Our target is a protein containing a conjugal transfer nickase/helicase domain: MLPESAPAGEESISEVSRQESGKPEITDGEGFLQWLRQSVTDGTLSVNERDSVLHILARFIFVASPDIFYKYLSSAGDDIQDKHQLQKSFEALSVHHSRNGKGLYHYHKYDEPDKSGRFIKVSGYMIETNLIFRKGSCPPDSIWLSPRS

Our starting binder is an antibody Fv: VH: EVQLQESGPSLVKPSQTLSLTCSVTGDSVSSGQWSWIRKFPGNKLEYMGYISSRGSTNYHPSLKSRISITRDTSKNQHYLQLSSVTTEDTATYYCANNELSYWGEGTLVTVSA VL: DIVLTQSPATLSVTPGDSVSLSCRASQSIKFAVHWYQQKSHESPRLLIKYAELRYSGIPSRFSGSGSGTDFTLSINSVETEDFGMYFCQQSKRQPLTFGGGTKLEIK

Co-folded model of the target and the binder:
Amino acid sequence: MLPESAPAGEESISEVSRQESGKPEITDGEGFLQWLRQSVTDGTLSVNERDSVLHILARFIFVASPDIFYKYLSSAGDDIQDKHQLQKSFEALSVHHSRNGKGLYHYHKYDEPDKSGRFIKVSGYMIETNLIFRKGSCPPDSIWLSPRS
Amino acid sequence: EVQLQESGPSLVKPSQTLSLTCSVTGDSVSSGQWSWIRKFPGNKLEYMGYISSRGSTNYHPSLKSRISITRDTSKNQHYLQLSSVTTEDTATYYCANNELSYWGEGTLVTVSA
Amino acid sequence: DIVLTQSPATLSVTPGDSVSLSCRASQSIKFAVHWYQQKSHESPRLLIKYAELRYSGIPSRFSGSGSGTDFTLSINSVETEDFGMYFCQQSKRQPLTFGGGTKLEIK
């Protein structure tokens, strides 16, 4: 008696061409970084507005955490179920600046552009602007964020 | 501070075009996305659409044939036009940023013969 | 269109009570739900984004939870300024939609 070879053959890994297009070519962190670039380029993520998750600070882009990862998971990351795993995969790219082994930077974000009055504490990653912007196309610094000290 | 303020007529006759202006201070209209939302009697909120930082628009499907959202970056304003209004368009109209974290004060528009 | 169903329609409480407001989506919206408060004669105020992230300046007595289709806004120890309307809103699919609201009122 022969087993049903057609189901096994037809259910083989060769039918996973969709899998290759969806997962094996890049890591979750690489997919996130691509999404970040494209979103800035096509204008679906704002930069330097009071409620933006992206702020220019000298030669870096401040990427607000955890906000940015929830934003990605809600829009583009259909295959990714775990914010923590996404964040770890991004950190593994080693494109963010670190000091003393710490990758998160802490700023005050003000309600007023003159940086007076009410503020909140925000945390995020610093990545170099050349990962997102072509030379000469980077916006000026954000008016909303100030170092905590 | 970022402030948004709606302005326009408070009374519009049926079949006319409702035209509202949103004035933005403390931020640039050209750098963000700007939305219109309305609240009907009975506390029902409806997201009407937006204009992007590049000037492209996206509209609620039920309004698509009657709505226009535009902007004037030199005046730092964006605009809502809603044509062929009926009494069912009576609502308080709000402008807001894309994240819906800044809202104007709202303006009541009554559509009545 | 994604329908957001809020319950209860009205919630009567005494200041100091802790309450939970429900928002249920007609299909999965992952984390793409946001919560607003609207008091009489005021504009909506963003409280919570992406189900659980408290917006800038929002008191810690407000918290959000849930994912997929079932979401909750919790208020620990309601204060007198908290009475008003509460709306959820989804941003997963266009058109963006709001729930019908929950009125939080003093008992």

I'll mark binder residues HC for the heavy chain and LC for the light chain, numbered sequentially along each. Residues without a prefix belong to the target.

The site centres on a helical stretch that presents P66, D67, Y70, K71 and S74. LC F31, LC Y50, LC E52 and LC L53 gather around the ring of Y70. Nearby, LC K49 forms a salt bridge with D67, while LC K30 and LC K92 pair with D78. The heavy chain reaches a charged target loop, where HC Y102 rests against R50.

Every structure and effect on binding here comes from computation, not experiment. Each mutant is made from, and compared with, the best design so far, which I'll call the working design.

For binding to the target, LC K30R + LC A32T + LC L53K is predicted to be strongly detrimental. Beforehand, LC K30 pairs with D78, LC A32 grazes S74, and LC L53 lies against P66, D67 and Y70. The mutant has no reliable placement, so we can't read its contacts. Putting a charge where leucine packs is a plausible cost, but three things change at once. We keep the starting design.

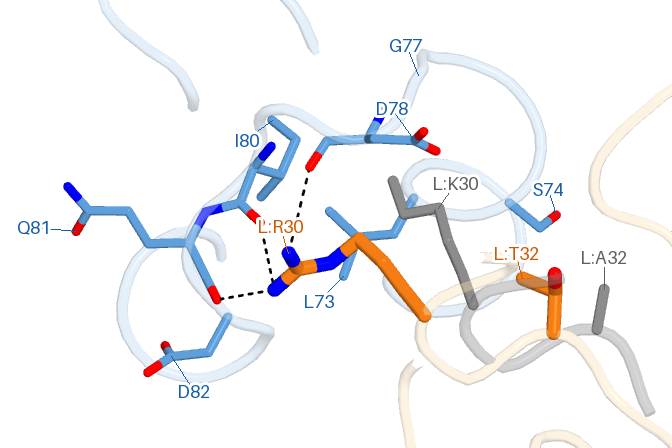
LC K30R and LC A32T near L73, S74, G77 and D78, with old side chains gray, new ones orange and target residues blue. In every panel, a dashed line is a polar contact in that particular model; only those that persist from model to model count as bonds in the text.

Binding with HC W34R + HC Y50S + LC K49R is predicted to improve. HC W34 has no steady contact, whereas the arginine replacing it forms a salt bridge with E49. LC R49 keeps the bridge to D67 and adds packing on M1, and HC position 50 makes no lasting contact either way. The new charge pair is an appealing explanation, though it isn't tested alone. All three mutations enter the working design.

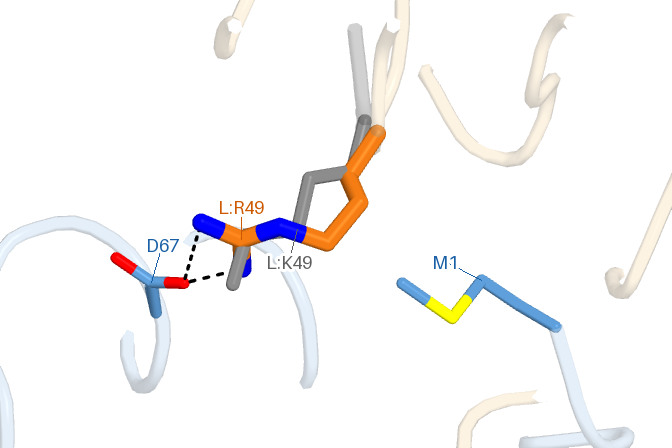
LC K49R with the target's M1 and D67.

With HC S31R + LC L53F, the binder is expected to bind much less tightly. HC S31 hydrogen-bonds to E49 and, backbone to backbone, to V47; the arginine only leans on N48. The phenylalanine keeps P66 but loses D67 and Y70, and the salt bridge from LC R49 goes too. Perhaps these larger side chains don't fit where the smaller ones do, and we keep neither.

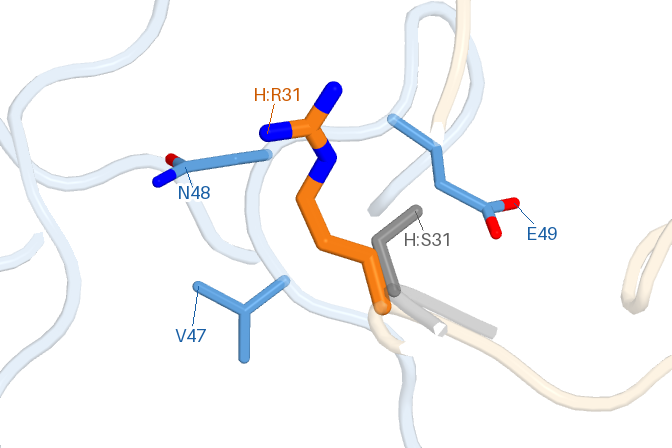
HC S31R beside V47, N48 and E49.

After HC G32E + HC Y102F + LC Y50D, we expect a large loss in affinity relative to the working design. There, HC Y102 hydrogen-bonds to R50, and LC Y50 packs against Y70 and K71. No dependable complex emerges for the mutant. Chemically, we've removed a hydroxyl, removed an aromatic ring and placed an acid near E49, and any of these could matter.

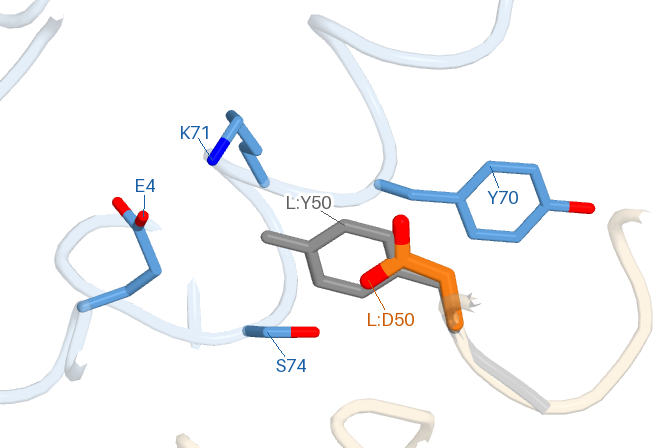
LC Y50D, laid onto the working design's pose, with Y70, K71 and S74.

The LC L53A + LC S91V mutant shows far poorer predicted binding. Its position on the target is uncertain, but alanine is probably too short to cover P66, D67 and Y70 as leucine does. LC S91 only brushes the target's first four residues, though a branched valine there may add its own cost.

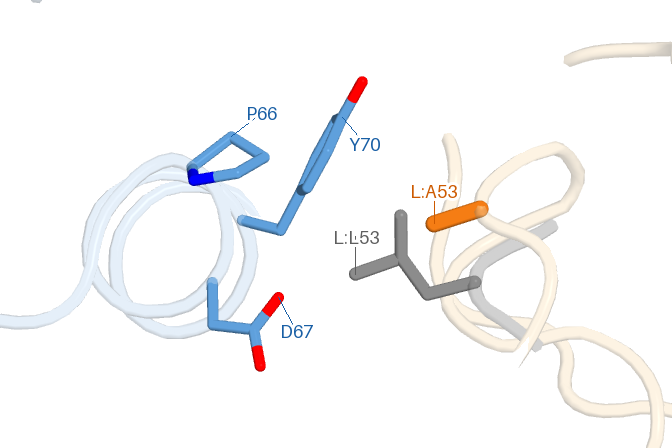
LC L53A facing P66, D67 and Y70.

For target binding, LC Y50L alone is computed to be highly detrimental. The tyrosine lies against Y70 and K71 and hydrogen-bonds to K71; with leucine, no convincing bound arrangement appears. So being hydrophobic seems insufficient here, and the flat ring, its hydroxyl or both are likely to matter.

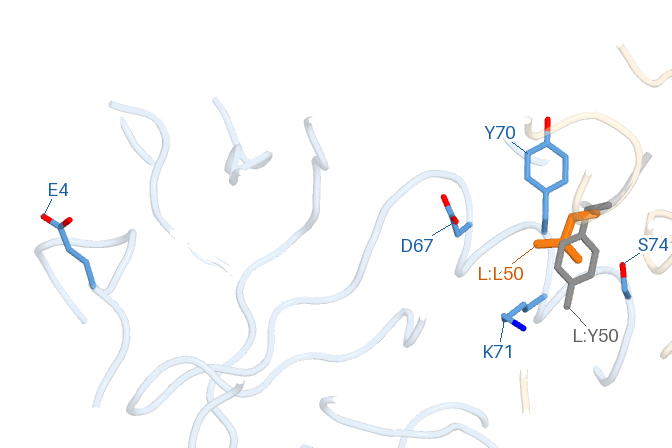
LC Y50L among D67, Y70, K71 and S74.

Modelled binding with HC E99M worsens sharply. In the working design, this CDR-H3 glutamate sits against M1 and D51 and forms a salt bridge with K71. We have no trustworthy contacts for methionine. It has comparable reach but no charge, which suggests that the lost ion pair is the problem.

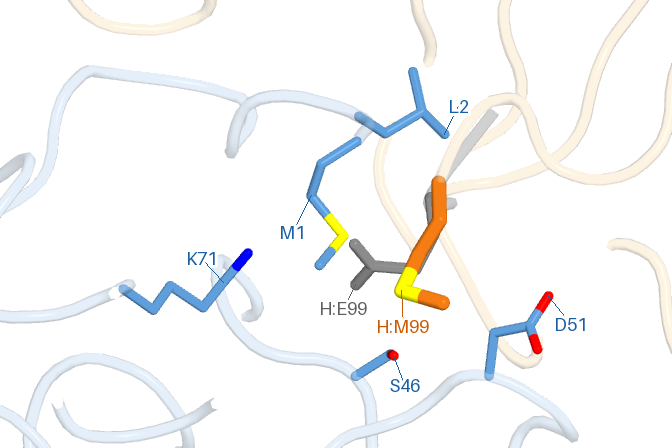
HC E99M with M1, D51 and K71.

With LC F31R + LC Y55S, we expect the antibody to bind far less tightly. Two aromatics go at once: LC F31, which rests on Y70, and LC Y55, which packs against D51 and hydrogen-bonds to it. The mutant can't be placed with confidence. Presumably a flexible arginine and a small serine replace those rings poorly, but we can't divide the blame.

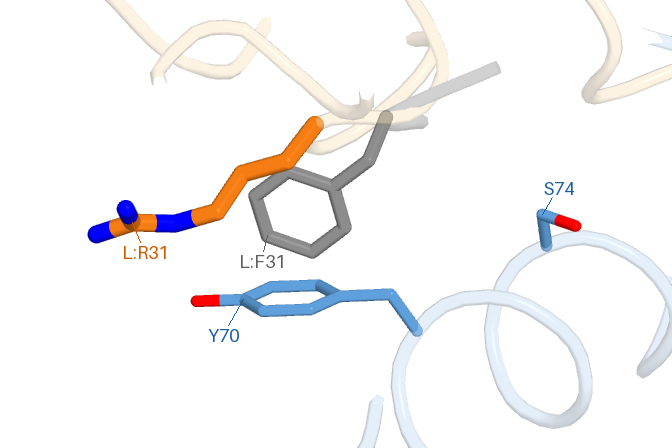
LC F31R next to Y70 and S74.

After HC E99D + LC R93S, predicted affinity falls far below that of the working design, and the complex is again unresolved. LC R93 has no steady target contact, so suspicion falls on HC position 99. Aspartate keeps the charge but is one carbon shorter, and may not reach K71. An indirect effect of losing the arginine remains possible.

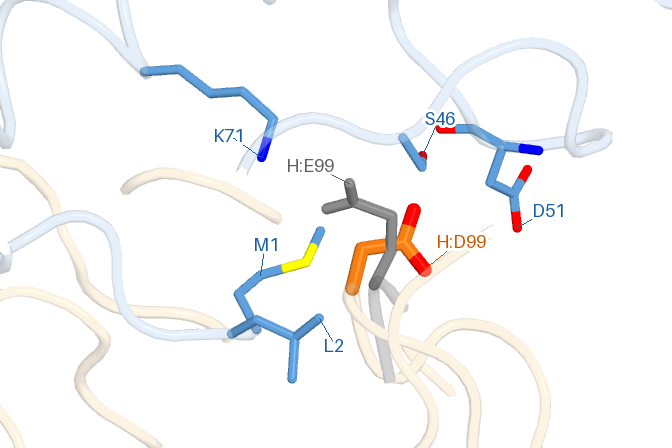
HC E99D, overlaid on the working design's pose, with M1, D51 and K71.

The LC L53K mutant shows much poorer computed binding. We met this mutation earlier in company, and on its own it is enough to leave the binder without a reliable pose. Leucine covers a patch formed by P66, D67 and Y70. Although D67 is acidic, a charged amine probably sits badly against the proline and the aromatic ring.

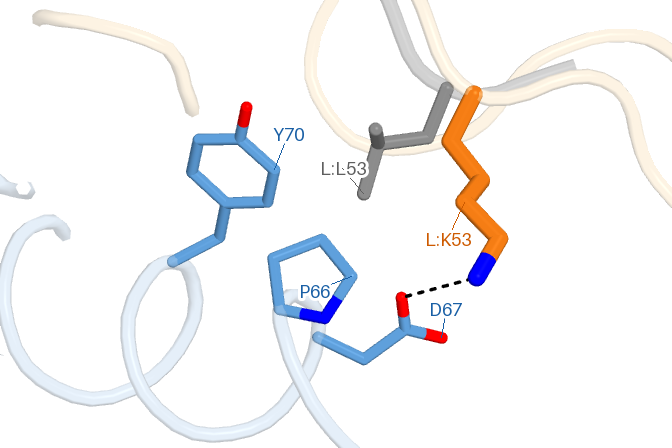
LC L53K with P66, D67 and Y70.

For binding to the target, LC Y50R is predicted to be severely detrimental. Arginine can stack and donate hydrogen bonds, yet it gives no credible complex in place of the tyrosine's contacts with Y70 and K71. Repulsion from K71 may contribute, but since uncharged leucine also fares badly, the simpler inference is that this spot needs the tyrosine.

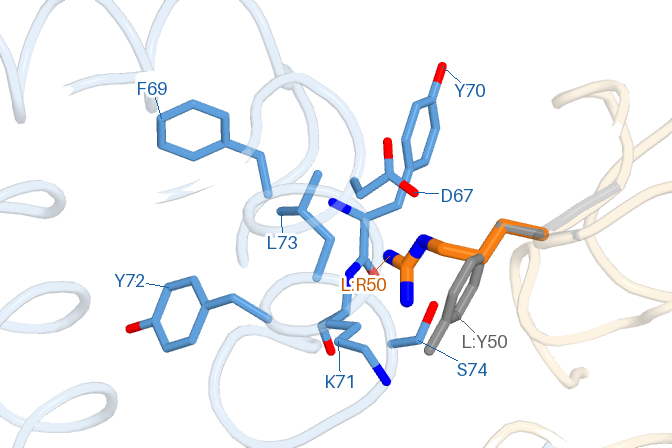
LC Y50R, superimposed on the working design's pose, near Y70, K71 and S74.

Binding with HC N98S is computed to improve. The asparagine touches L2 and hydrogen-bonds to S46; the serine gives up both and hydrogen-bonds to E49. A short hydroxyl seems well suited to that carboxylate, which also partners HC R34. The gain comes even though LC K30 loses some packing, and we carry HC S98 forward.

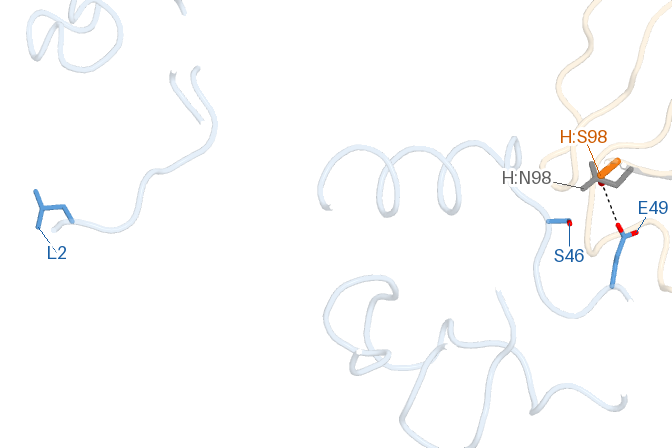
HC N98S with L2, S46 and E49.

With HC S50Y, the binder is expected to bind more tightly. This restores the starting tyrosine, suggesting that the serine was only a passenger in its earlier trio. Neither residue contacts the target steadily, so the contacts don't explain the gain. The tyrosine returns to the working design.

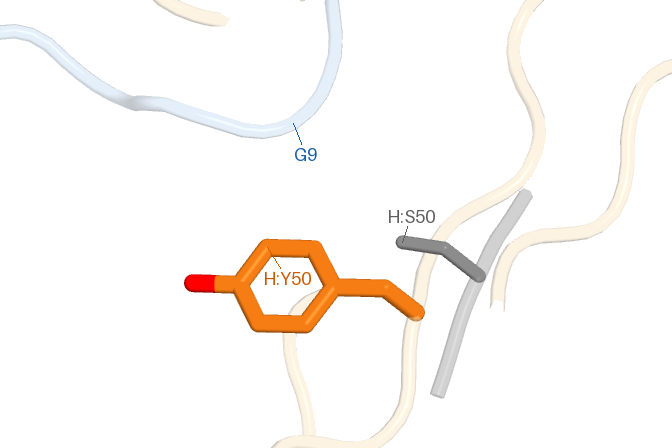
HC S50Y and the target's G9.

After HC S31N + LC S56G, the binder shows a predicted gain in affinity over the working design. HC N31 still lies against E49, but the backbone hydrogen bond to V47 is gone, and LC G56 only skims I120, where serine packed. Meanwhile the binder shifts, and HC Y102 gains packing on R50. The benefit may come from that repositioning, since both mutated sites lose contact. We keep the pair.

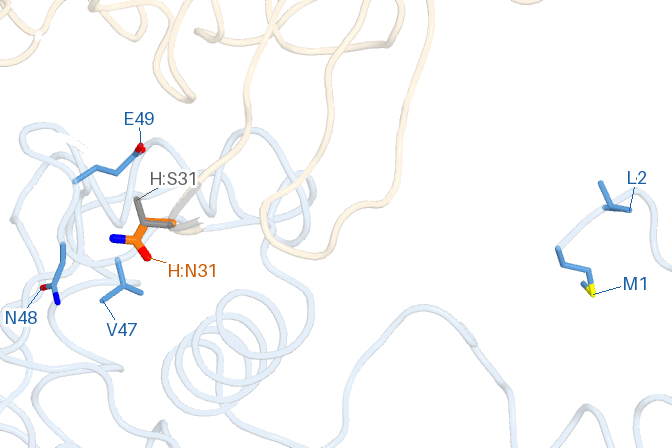
HC S31N alongside V47, N48 and E49.

The HC E99A + LC R49N mutant shows far poorer modelled binding. Alanine loses the salt bridge to K71 and hardly reaches D51, while asparagine touches M1 but has no bridge to D67. The binder also moves, and HC V2 and HC D27 lose contacts with the E49–R50 stretch. Removing two ion pairs is the likely cause, and the working design stands.

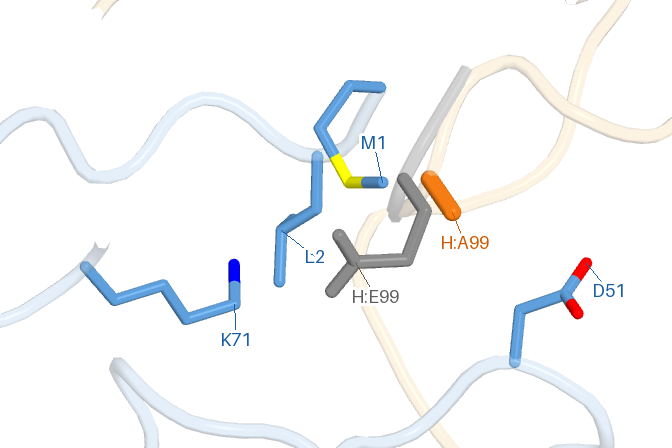
HC E99A with M1, L2, D51 and K71.

For binding, HC D27N + LC G56A is predicted to be strongly detrimental. The asparagine removes a close approach of like charges with E49 and keeps the hydrogen bond to the R50 backbone, but loses the one to W144. Alanine restores packing on I120, while HC Y102 loses its packing on R50. The losses may outweigh the electrostatic relief, though we can't say which mutation is responsible.

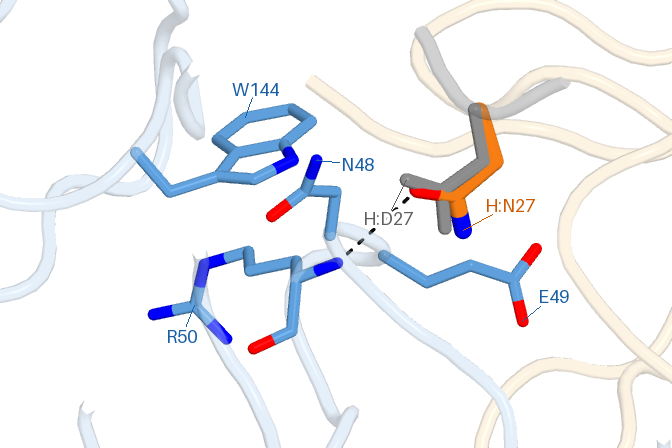
HC D27N near E49, R50 and W144.

Predicted binding with HC N31K + HC G32R + LC K30V worsens. HC K31 lets go of E49, while HC R32 packs there and hydrogen-bonds to the backbone of V47 and N48. Valine touches S74, D78 and I80, but can't reproduce the lysine's salt bridge to D78 or its hydrogen bonds to the target backbone. The pose shifts, and the new contacts apparently don't repay those lost. We set this mutant aside.

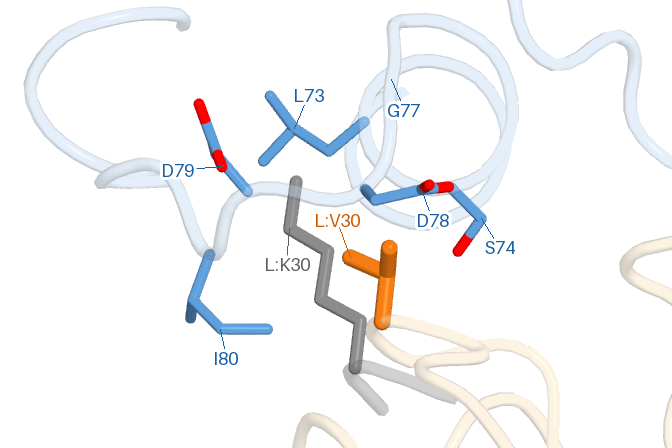
LC K30V among L73, S74, D78 and I80.

The best design overall therefore carries HC S31N + HC W34R + HC N98S + LC K49R + LC S56G. It has a confidently modelled interface and is predicted to bind far better than the start: VH: EVQLQESGPSLVKPSQTLSLTCSVTGDSVSNGQRSWIRKFPGNKLEYMGYISSRGSTNYHPSLKSRISITRDTSKNQHYLQLSSVTTEDTATYYCANSELSYWGEGTLVTVSA VL: DIVLTQSPATLSVTPGDSVSLSCRASQSIKFAVHWYQQKSHESPRLLIRYAELRYGGIPSRFSGSGSGTDFTLSINSVETEDFGMYFCQQSKRQPLTFGGGTKLEIK

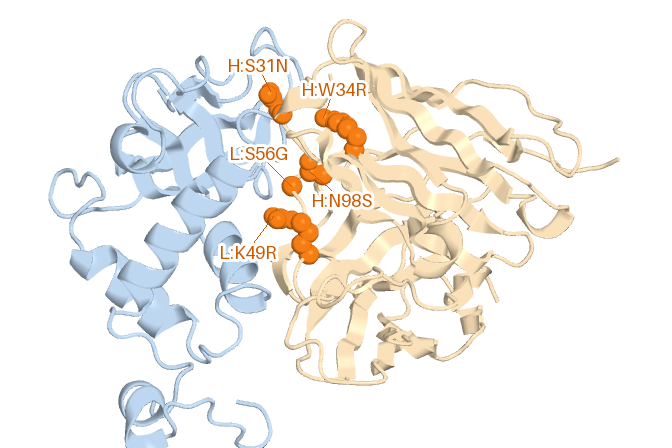
The final complex, with the target pale blue, the binder pale orange and side chains that differ from the start as orange spheres.

So what does this target want? Around Y70, the predictions favor close-fitting aromatic and nonpolar side chains: tyrosine at LC 50 and leucine at LC 53, both supported by single mutations, and less certainly phenylalanine at LC 31. Around that core they favor matched charges, with glutamate at HC 99 for K71, arginine at LC 49 for D67, and lysine at LC 30 for D78 and the neighbouring backbone.

On the charged loop, they favor hydrogen-bond donors facing E49, namely serine at HC 98 and probably arginine at HC 34. The best design also keeps HC Y102 on R50, LC Y55 on D51 and HC D27 on W144, though none is tested alone.

The predictions argue against putting charge into the Y70 patch, resizing LC L53, and shortening or neutralizing the salt-bridge partners. Where they show room for gains, it is chiefly in the heavy chain, with the light chain's packing around Y70 left intact.